Scientist: The target is a DUF982 domain-containing protein from Hyphomicrobiales: MRDSWETPVKVMFNGDTRDSASTMDAADCVFSCCPEESGPVYDTAMRCFAEVFDERQSPTKARDAFVELIESSPSIEIVATR

The starting nanobody, numbered sequentially, is: QVQLVESGGGLVQAGGSLRLSCAASGFTSSPTIIHWYRQAPGKEREWVAAIMIGYPIAHYADSVKGRFTISRDNAKNTVYLQMNSLKPEDTAVYYCNVVTQDRSGYVSNYWGQGTQVTVSA

Predicted complex (target, then binder):
């Protein structure tokens, strides 16, 4: 399946910035930046990513879930909108 | 010739433990994310746990957090799911799933055959 977003999400964690332009990029960010985060928003995002990879959900939904997760996390920032 | 071989399922009493294994071979692209899923009779398949190659931290569904542990043995290309404090509601077929990405960004996923876990009251 093709796994790309038309509009990337730029995030910052511990002074490092990265562009997330796909569900795989978002997963990589979460696994590298969010080692102890939990809760409903987090579970929803992880479940959404898994559903996209299982071809039961669109990559756009994964982008929305990732943005919501980052907006709710005190450890990570969306750089482009700040 | 991608092969995922699951093992370790069985019948166990509530409160017991099981360890599932998923041995992976035959990949031409590097595995990127490894998931465990489960499906109970009459229910949709649900995500249980995930680990990404290169990162030590795993993630879990809320229903299993604190009871299940996913781990990986790099030397054996094998992923494990340690299941403790098992409950009857954990009864399901457990599936190993591997997600890979090629250089063009195309994502593929692969499934094992599943292994039955039955937890009696």
């Amino acid at each position: 399946m093709r796994d790309s977003w038309e509009t990337p999400v730029k995030v910052m964690f511990n002074g490092d910035t990265r562009d997330s332009a796909s569900t795989m990029d978002a997963a990589d960010c979460v696994f590298s930046c969010c080692p102890e985060e939990s809760g409903p928003v987090y579970d929803t995002a992880m479940r959404c990513f898994a559903e996209v990879f299982d071809e039961r959900q669109s990559p756009t939904k994964a982008r929305d879930a990732f943005v919501e997760l980052i907006e709710s996390s005190p450890s990570i920032e969306i750089v482009a909108t700040r | 010739q991608v092969q995922l071989v699951e093992s370790g399922g069985g019948l166990v009493q509530a409160g017991g433990s099981l360890r599932l294994s998923c041995a992976a071979s035959g990949f031409t692209s590097s595995p990127t994310i490894i998931h465990w899923y489960r499906q109970a009779p009459g229910k949709e398949r649900e995500w249980v746990a995930a680990i990404m190659i290169g990162y030590p931290i795993a993630h879990y569904a809320d229903s299993v957090k604190g009871r299940f542990t996913i781990s990986r043995d790099n030397a054996k290309n094998t992923v494990y799911l340690q299941m403790n404090s098992l409950k009857p509601e954990d009864t399901a077929v457990y599936y190993c799933n591997v997600v890979t990405q090629d250089r063009s960004g195309y994502v593929s996923n692969y499934w094992g055959q599943g292994t039955q876990v039955t937890v009696s009251a």

Colleague: All structures and binding effects here are computed and would need experimental confirmation.

Scientist: With I57T in the binder, what outcome would you anticipate?

Colleague: A predicted improvement, so this becomes the parent, the design that further substitutions build on. In CDR2, both isoleucine and the smaller, more polar threonine rest against target P35, so the contacts don't explain the gain.

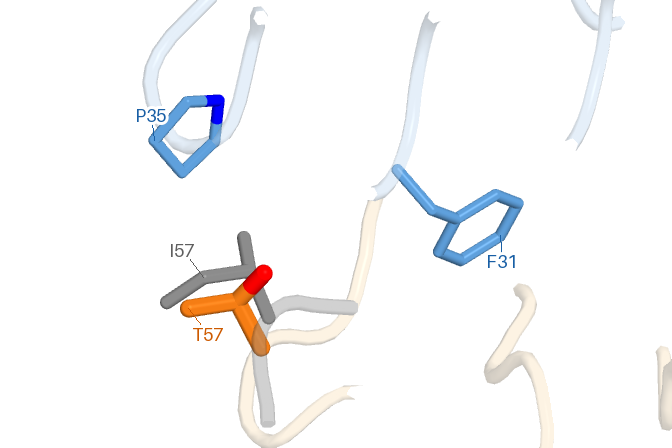
I57T beside target F31 and P35, with the old side chain gray, the new one orange and target residues blue. Dashes in these pictures mark polar contacts in a single prediction; the text counts only contacts that most of the models share.

Scientist: Evaluate H35R+Y106V: better, worse or equivalent?

Colleague: A worse binder, as modelled. Arginine in CDR1 gains a salt bridge to target D54, but valine in CDR3 gives up tyrosine's hydrogen bond to the target M1 backbone and its packing against R2. Binder Y37 also loses its hydrogen bond to target A50. Those losses may outweigh the bridge.

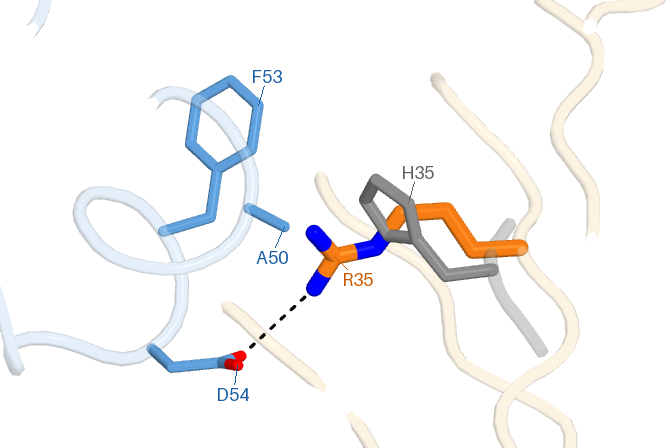
H35R with target A50, F53 and D54.

Scientist: Does T32V make a better or a worse binder?

Colleague: Neither; predicted binding is comparable, and the parent stays. Both side chains lie against target M24, suggesting that the hydroxyl of this CDR1 threonine matters little.

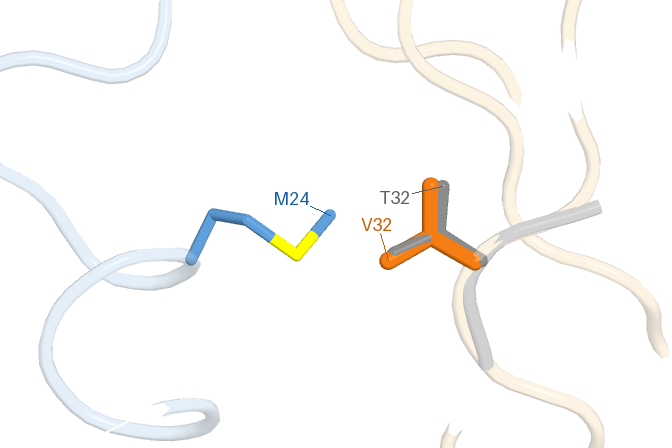
T32V beside target M24.

Scientist: Is the binder worse than the parent after Q101L+N109S?

Colleague: Yes, it is expected to bind worse. In CDR3, leucine keeps glutamine's contact with target M24, while serine, like asparagine, only grazes target F53 and D54. Binder Y37 again loses its hydrogen bond, which may contribute, but this step cannot separate the substitutions.

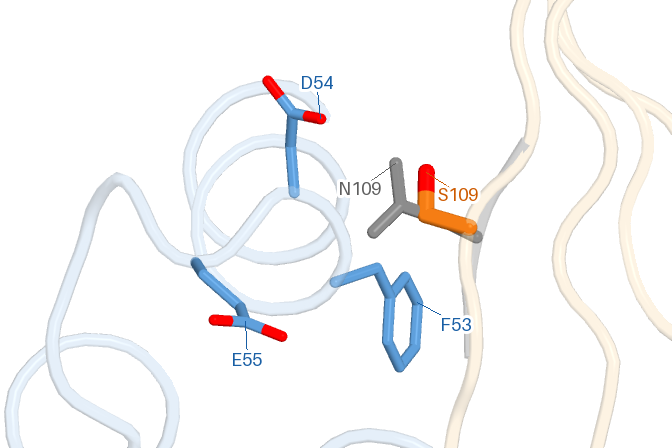
N109S near target F53, D54 and E55.

Scientist: Is the effect of V99L on affinity positive, negative or null?

Colleague: Null in the predictions, so valine stays. Leucine preserves this CDR3 position's hydrophobic contact with target F53 and also reaches M24, without evident benefit.

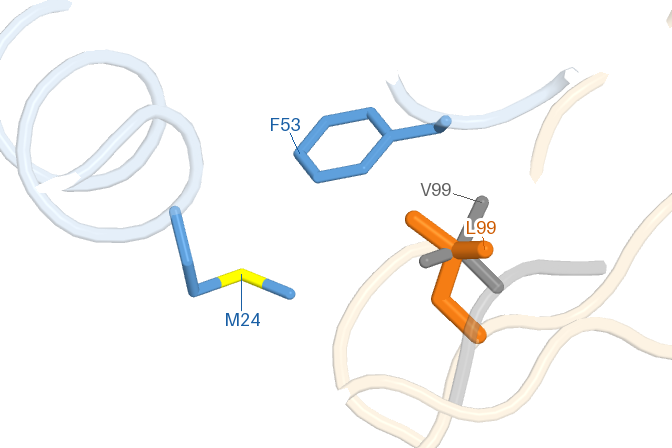
V99L with target M24 and F53.

Scientist: Give me a call on T32I+V99F: keep, cut or indifferent?

Colleague: Cut; predicted binding worsens greatly. The parent's T32 and V99 touch target M24 and F53 respectively, but this variant cannot be placed reliably, so there are no new contacts to interpret.

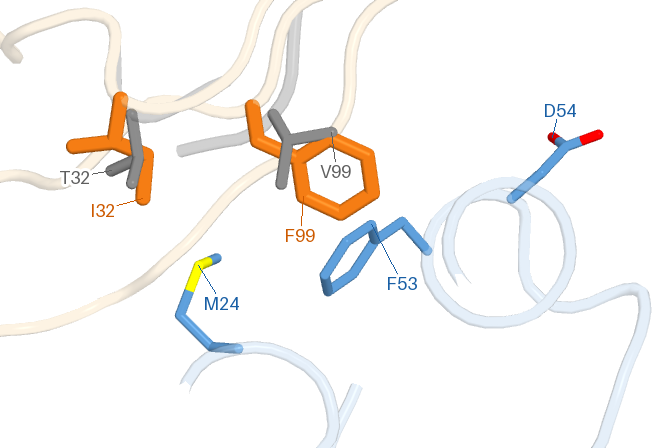
T32I+V99F laid onto the parent's pose, near target M24, F53 and D54.

Scientist: What would you anticipate from V99F alone?

Colleague: A steep predicted decline, again without a dependable binding pose, so V99F is enough to do the damage. Since valine and leucine both fit against target F53, the rigid aromatic ring is probably too bulky.

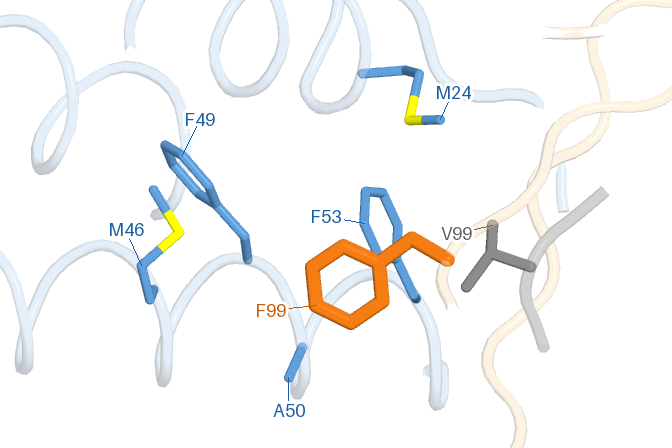
V99F with target M24, M46, F49, A50 and F53.

Scientist: How does A50Y+N109D rate: better, worse or equivalent?

Colleague: Far worse, by prediction. In CDR2, alanine hardly reaches target F31, whereas tyrosine meets the target's F31, M46 and A50. Aspartate, however, brings negative charge close to target D54 and E55. Repulsion is plausible, though tyrosine's bulk could also be responsible.

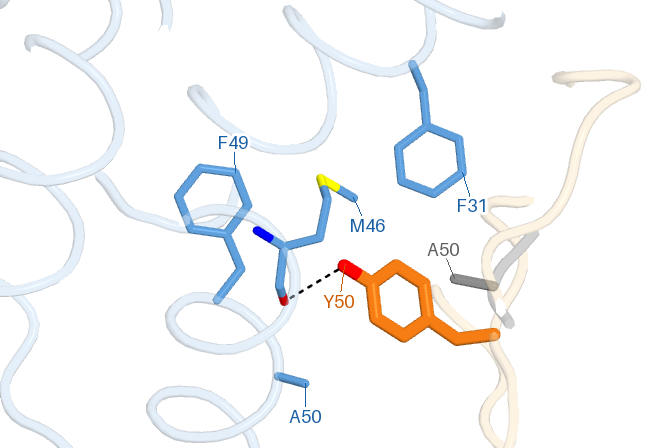
Binder A50Y with target F31, M46, F49 and A50.

Scientist: Would you assess whether A58G makes the binder better or worse?

Colleague: Better, as computed, and it joins I57T in the parent. Alanine in CDR2 only brushes target P35, and glycine has no stable contact, while binder K65 now touches target S38. Glycine's flexibility may let the backbone settle differently.

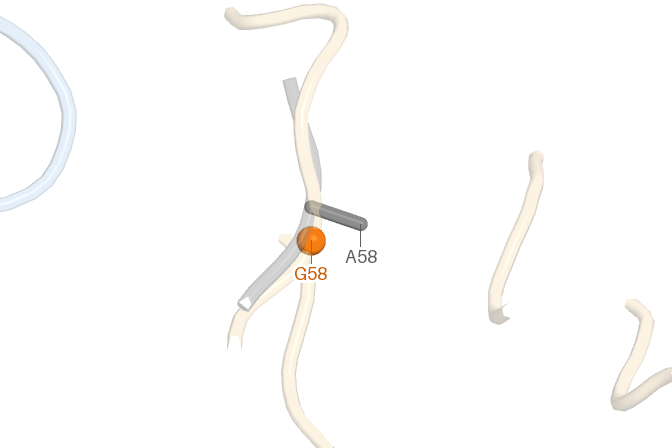
A58G, with no target residue close enough to be drawn.

Scientist: Is the binder worse than this parent after I33F?

Colleague: Yes, modelled binding is weaker. Isoleucine in CDR1 sits against target M24 and F53. Phenylalanine keeps F53 but trades M24 for target A27 and F31, so a larger hydrophobic group apparently fits this patch less well.

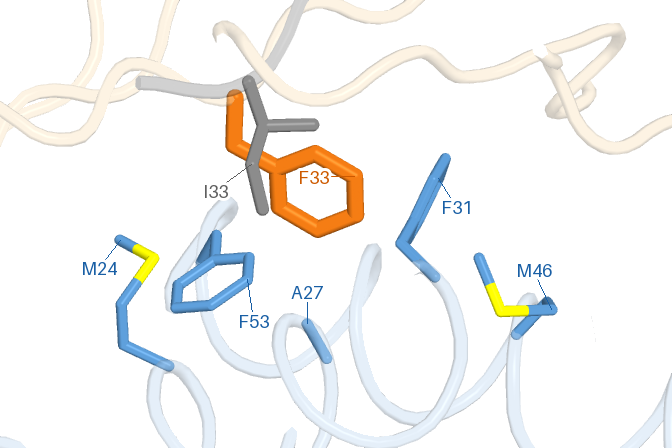
I33F among target M24, A27, F31, M46 and F53.

Scientist: Is M52L+T57G positive, negative or null for affinity?

Colleague: Strongly negative in the predictions. Leucine retains methionine's contacts with target D28 and F31, but glycine lets go of target P35, and binder Y55 loses its hydrogen bond to target D28. CDR2 seems to loosen its hold, though neither substitution can be blamed alone.

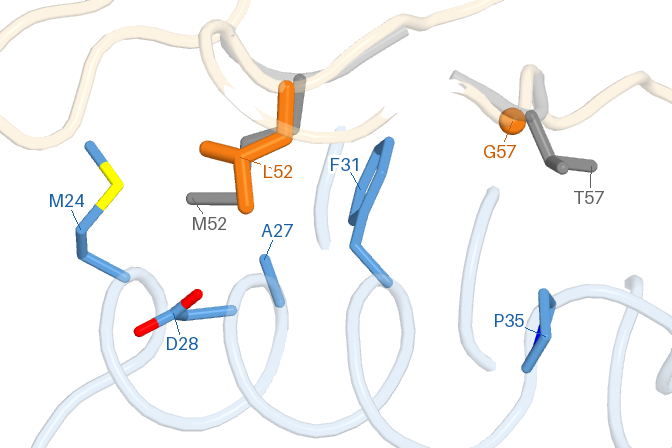
M52L+T57G with target M24, A27, D28, F31 and P35.

Scientist: Keep, cut or indifferent on H59L?

Colleague: Indifferent; computed binding is flat, so histidine stays. It touches target F31, P35 and M46 and hydrogen-bonds to Y42. Leucine keeps the first two and adds target V30, perhaps offsetting what it loses.

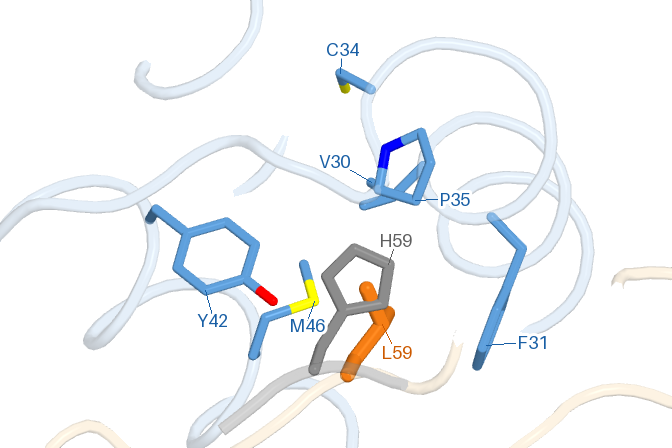
H59L among target V30, F31, C34, P35, Y42 and M46.

Scientist: What outcome would you expect from I33T?

Colleague: A predicted decline. The smaller, polar threonine only skims target M24 and F53, where isoleucine makes proper contact. Together with I33F, this suggests the position needs a medium-sized hydrophobic side chain.

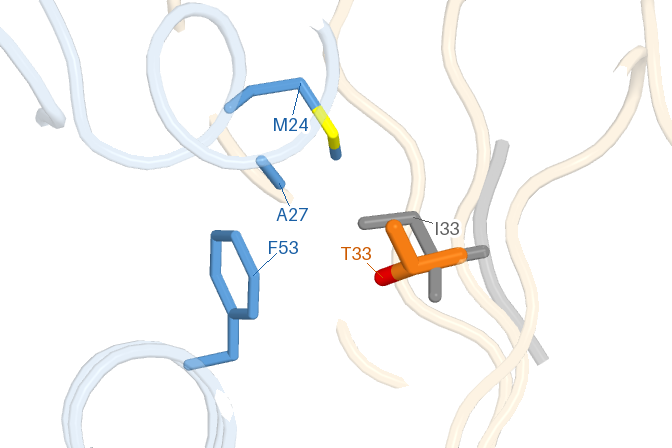
I33T near target M24, A27 and F53.

Scientist: Evaluate V107S against the parent.

Colleague: Equivalent, as modelled, so valine remains. Serine loses the packing against target M1 and F53 but preserves the backbone-to-backbone hydrogen bond with M1. That bond needs no particular side chain, which may explain the tolerance in this part of CDR3.

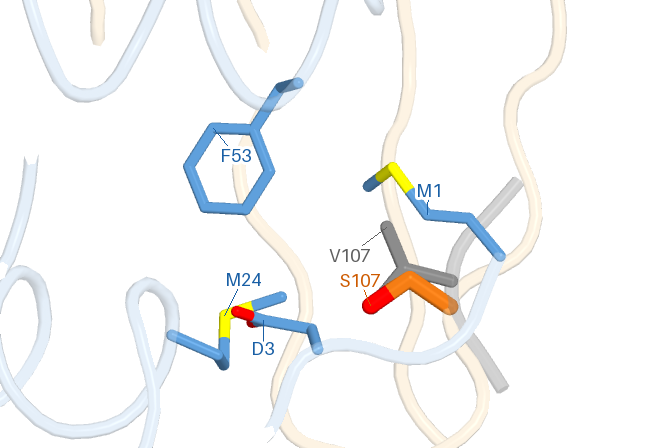
V107S with target M1, D3, M24 and F53.

Scientist: Does H59S turn this into a better or a worse binder?

Colleague: Neither; it is predicted to be comparable, and the parent is unchanged. Serine keeps the contact with target F31 and the hydrogen bond to Y42 while losing P35 and M46. Histidine's ring appears dispensable in this CDR2 spot.

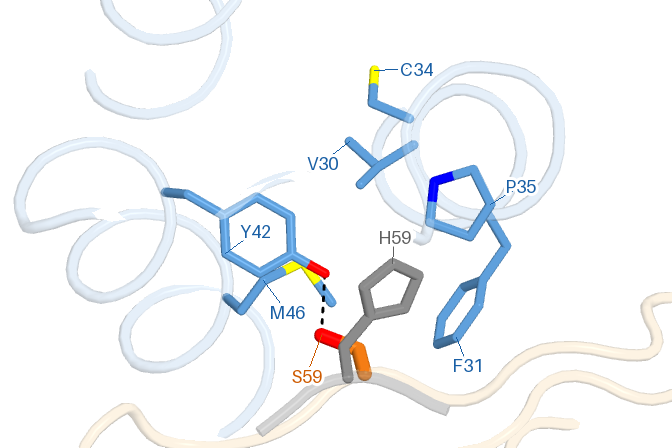
H59S among target V30, F31, C34, P35, Y42 and M46.

Scientist: Is the binder worse after Q101L on its own?

Colleague: Yes, it is predicted to bind far worse. Glutamine leans on target M24, whereas the leucine variant has no trustworthy pose. Leucine would ordinarily suit a methionine neighbor, so that contact doesn't explain the loss.

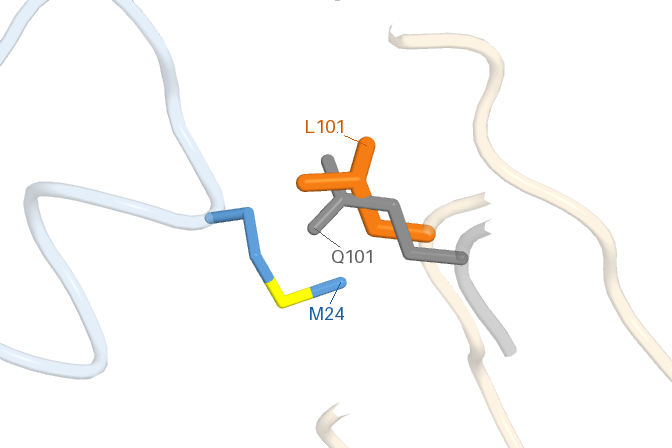
Q101L beside target M24.

Scientist: Is the effect of P31R+A50M positive, negative or null?

Colleague: Positive for predicted affinity, and both are carried forward. Proline in CDR1 has no lasting contact, while arginine lies along target M24 and forms salt bridges with D25 and D28. Methionine reaches the target's F31, M46 and A50, a hydrophobic patch that alanine scarcely touches. Charge pairing and flexible filling could both help, but this step isolates neither.

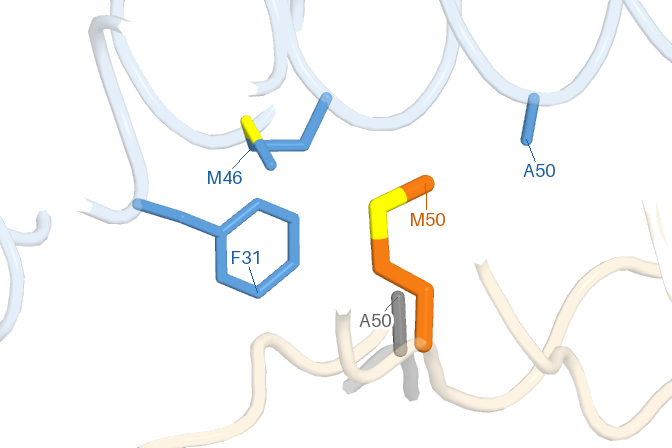
Binder A50M with target F31, M46 and A50.

Scientist: Which design is best overall?

Colleague: The one carrying P31R+A50M+I57T+A58G. It is predicted to bind far better than the start, with moderate confidence in its interface: QVQLVESGGGLVQAGGSLRLSCAASGFTSSRTIIHWYRQAPGKEREWVAMIMIGYPTGHYADSVKGRFTISRDNAKNTVYLQMNSLKPEDTAVYYCNVVTQDRSGYVSNYWGQGTQVTVSA

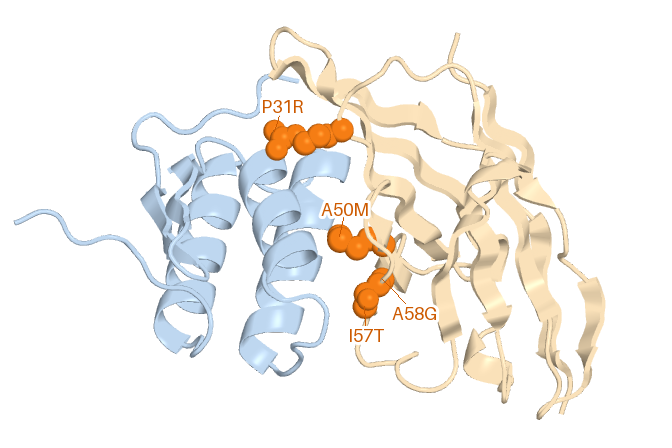
The final complex, with the target pale blue, the binder pale orange and side chains that differ from the start as orange spheres.

Scientist: What does this target want from a binder?

Colleague: The predictions favor well-sized hydrophobic side chains against the target's helical M24, F31, M46, A50 and F53. In the binder, that means isoleucine at 33 and valine or leucine at 99, supported by W47 and M52. They also favor methionine at 50 together with arginine at 31, which faces the target's acidic D25 and D28, and they prefer threonine at 57, glycine at 58 and glutamine at 101.

The hydrogen bonds from binder Y37, Y55 and Y106 look worth preserving, while positions 32, 59 and 107 tolerate some change. The predictions argue against phenylalanine at 33 or 99, threonine at 33 and leucine at 101. Less certainly, since the evidence comes from paired substitutions, they discourage glycine at 57 and an acidic side chain beside target D54 and E55.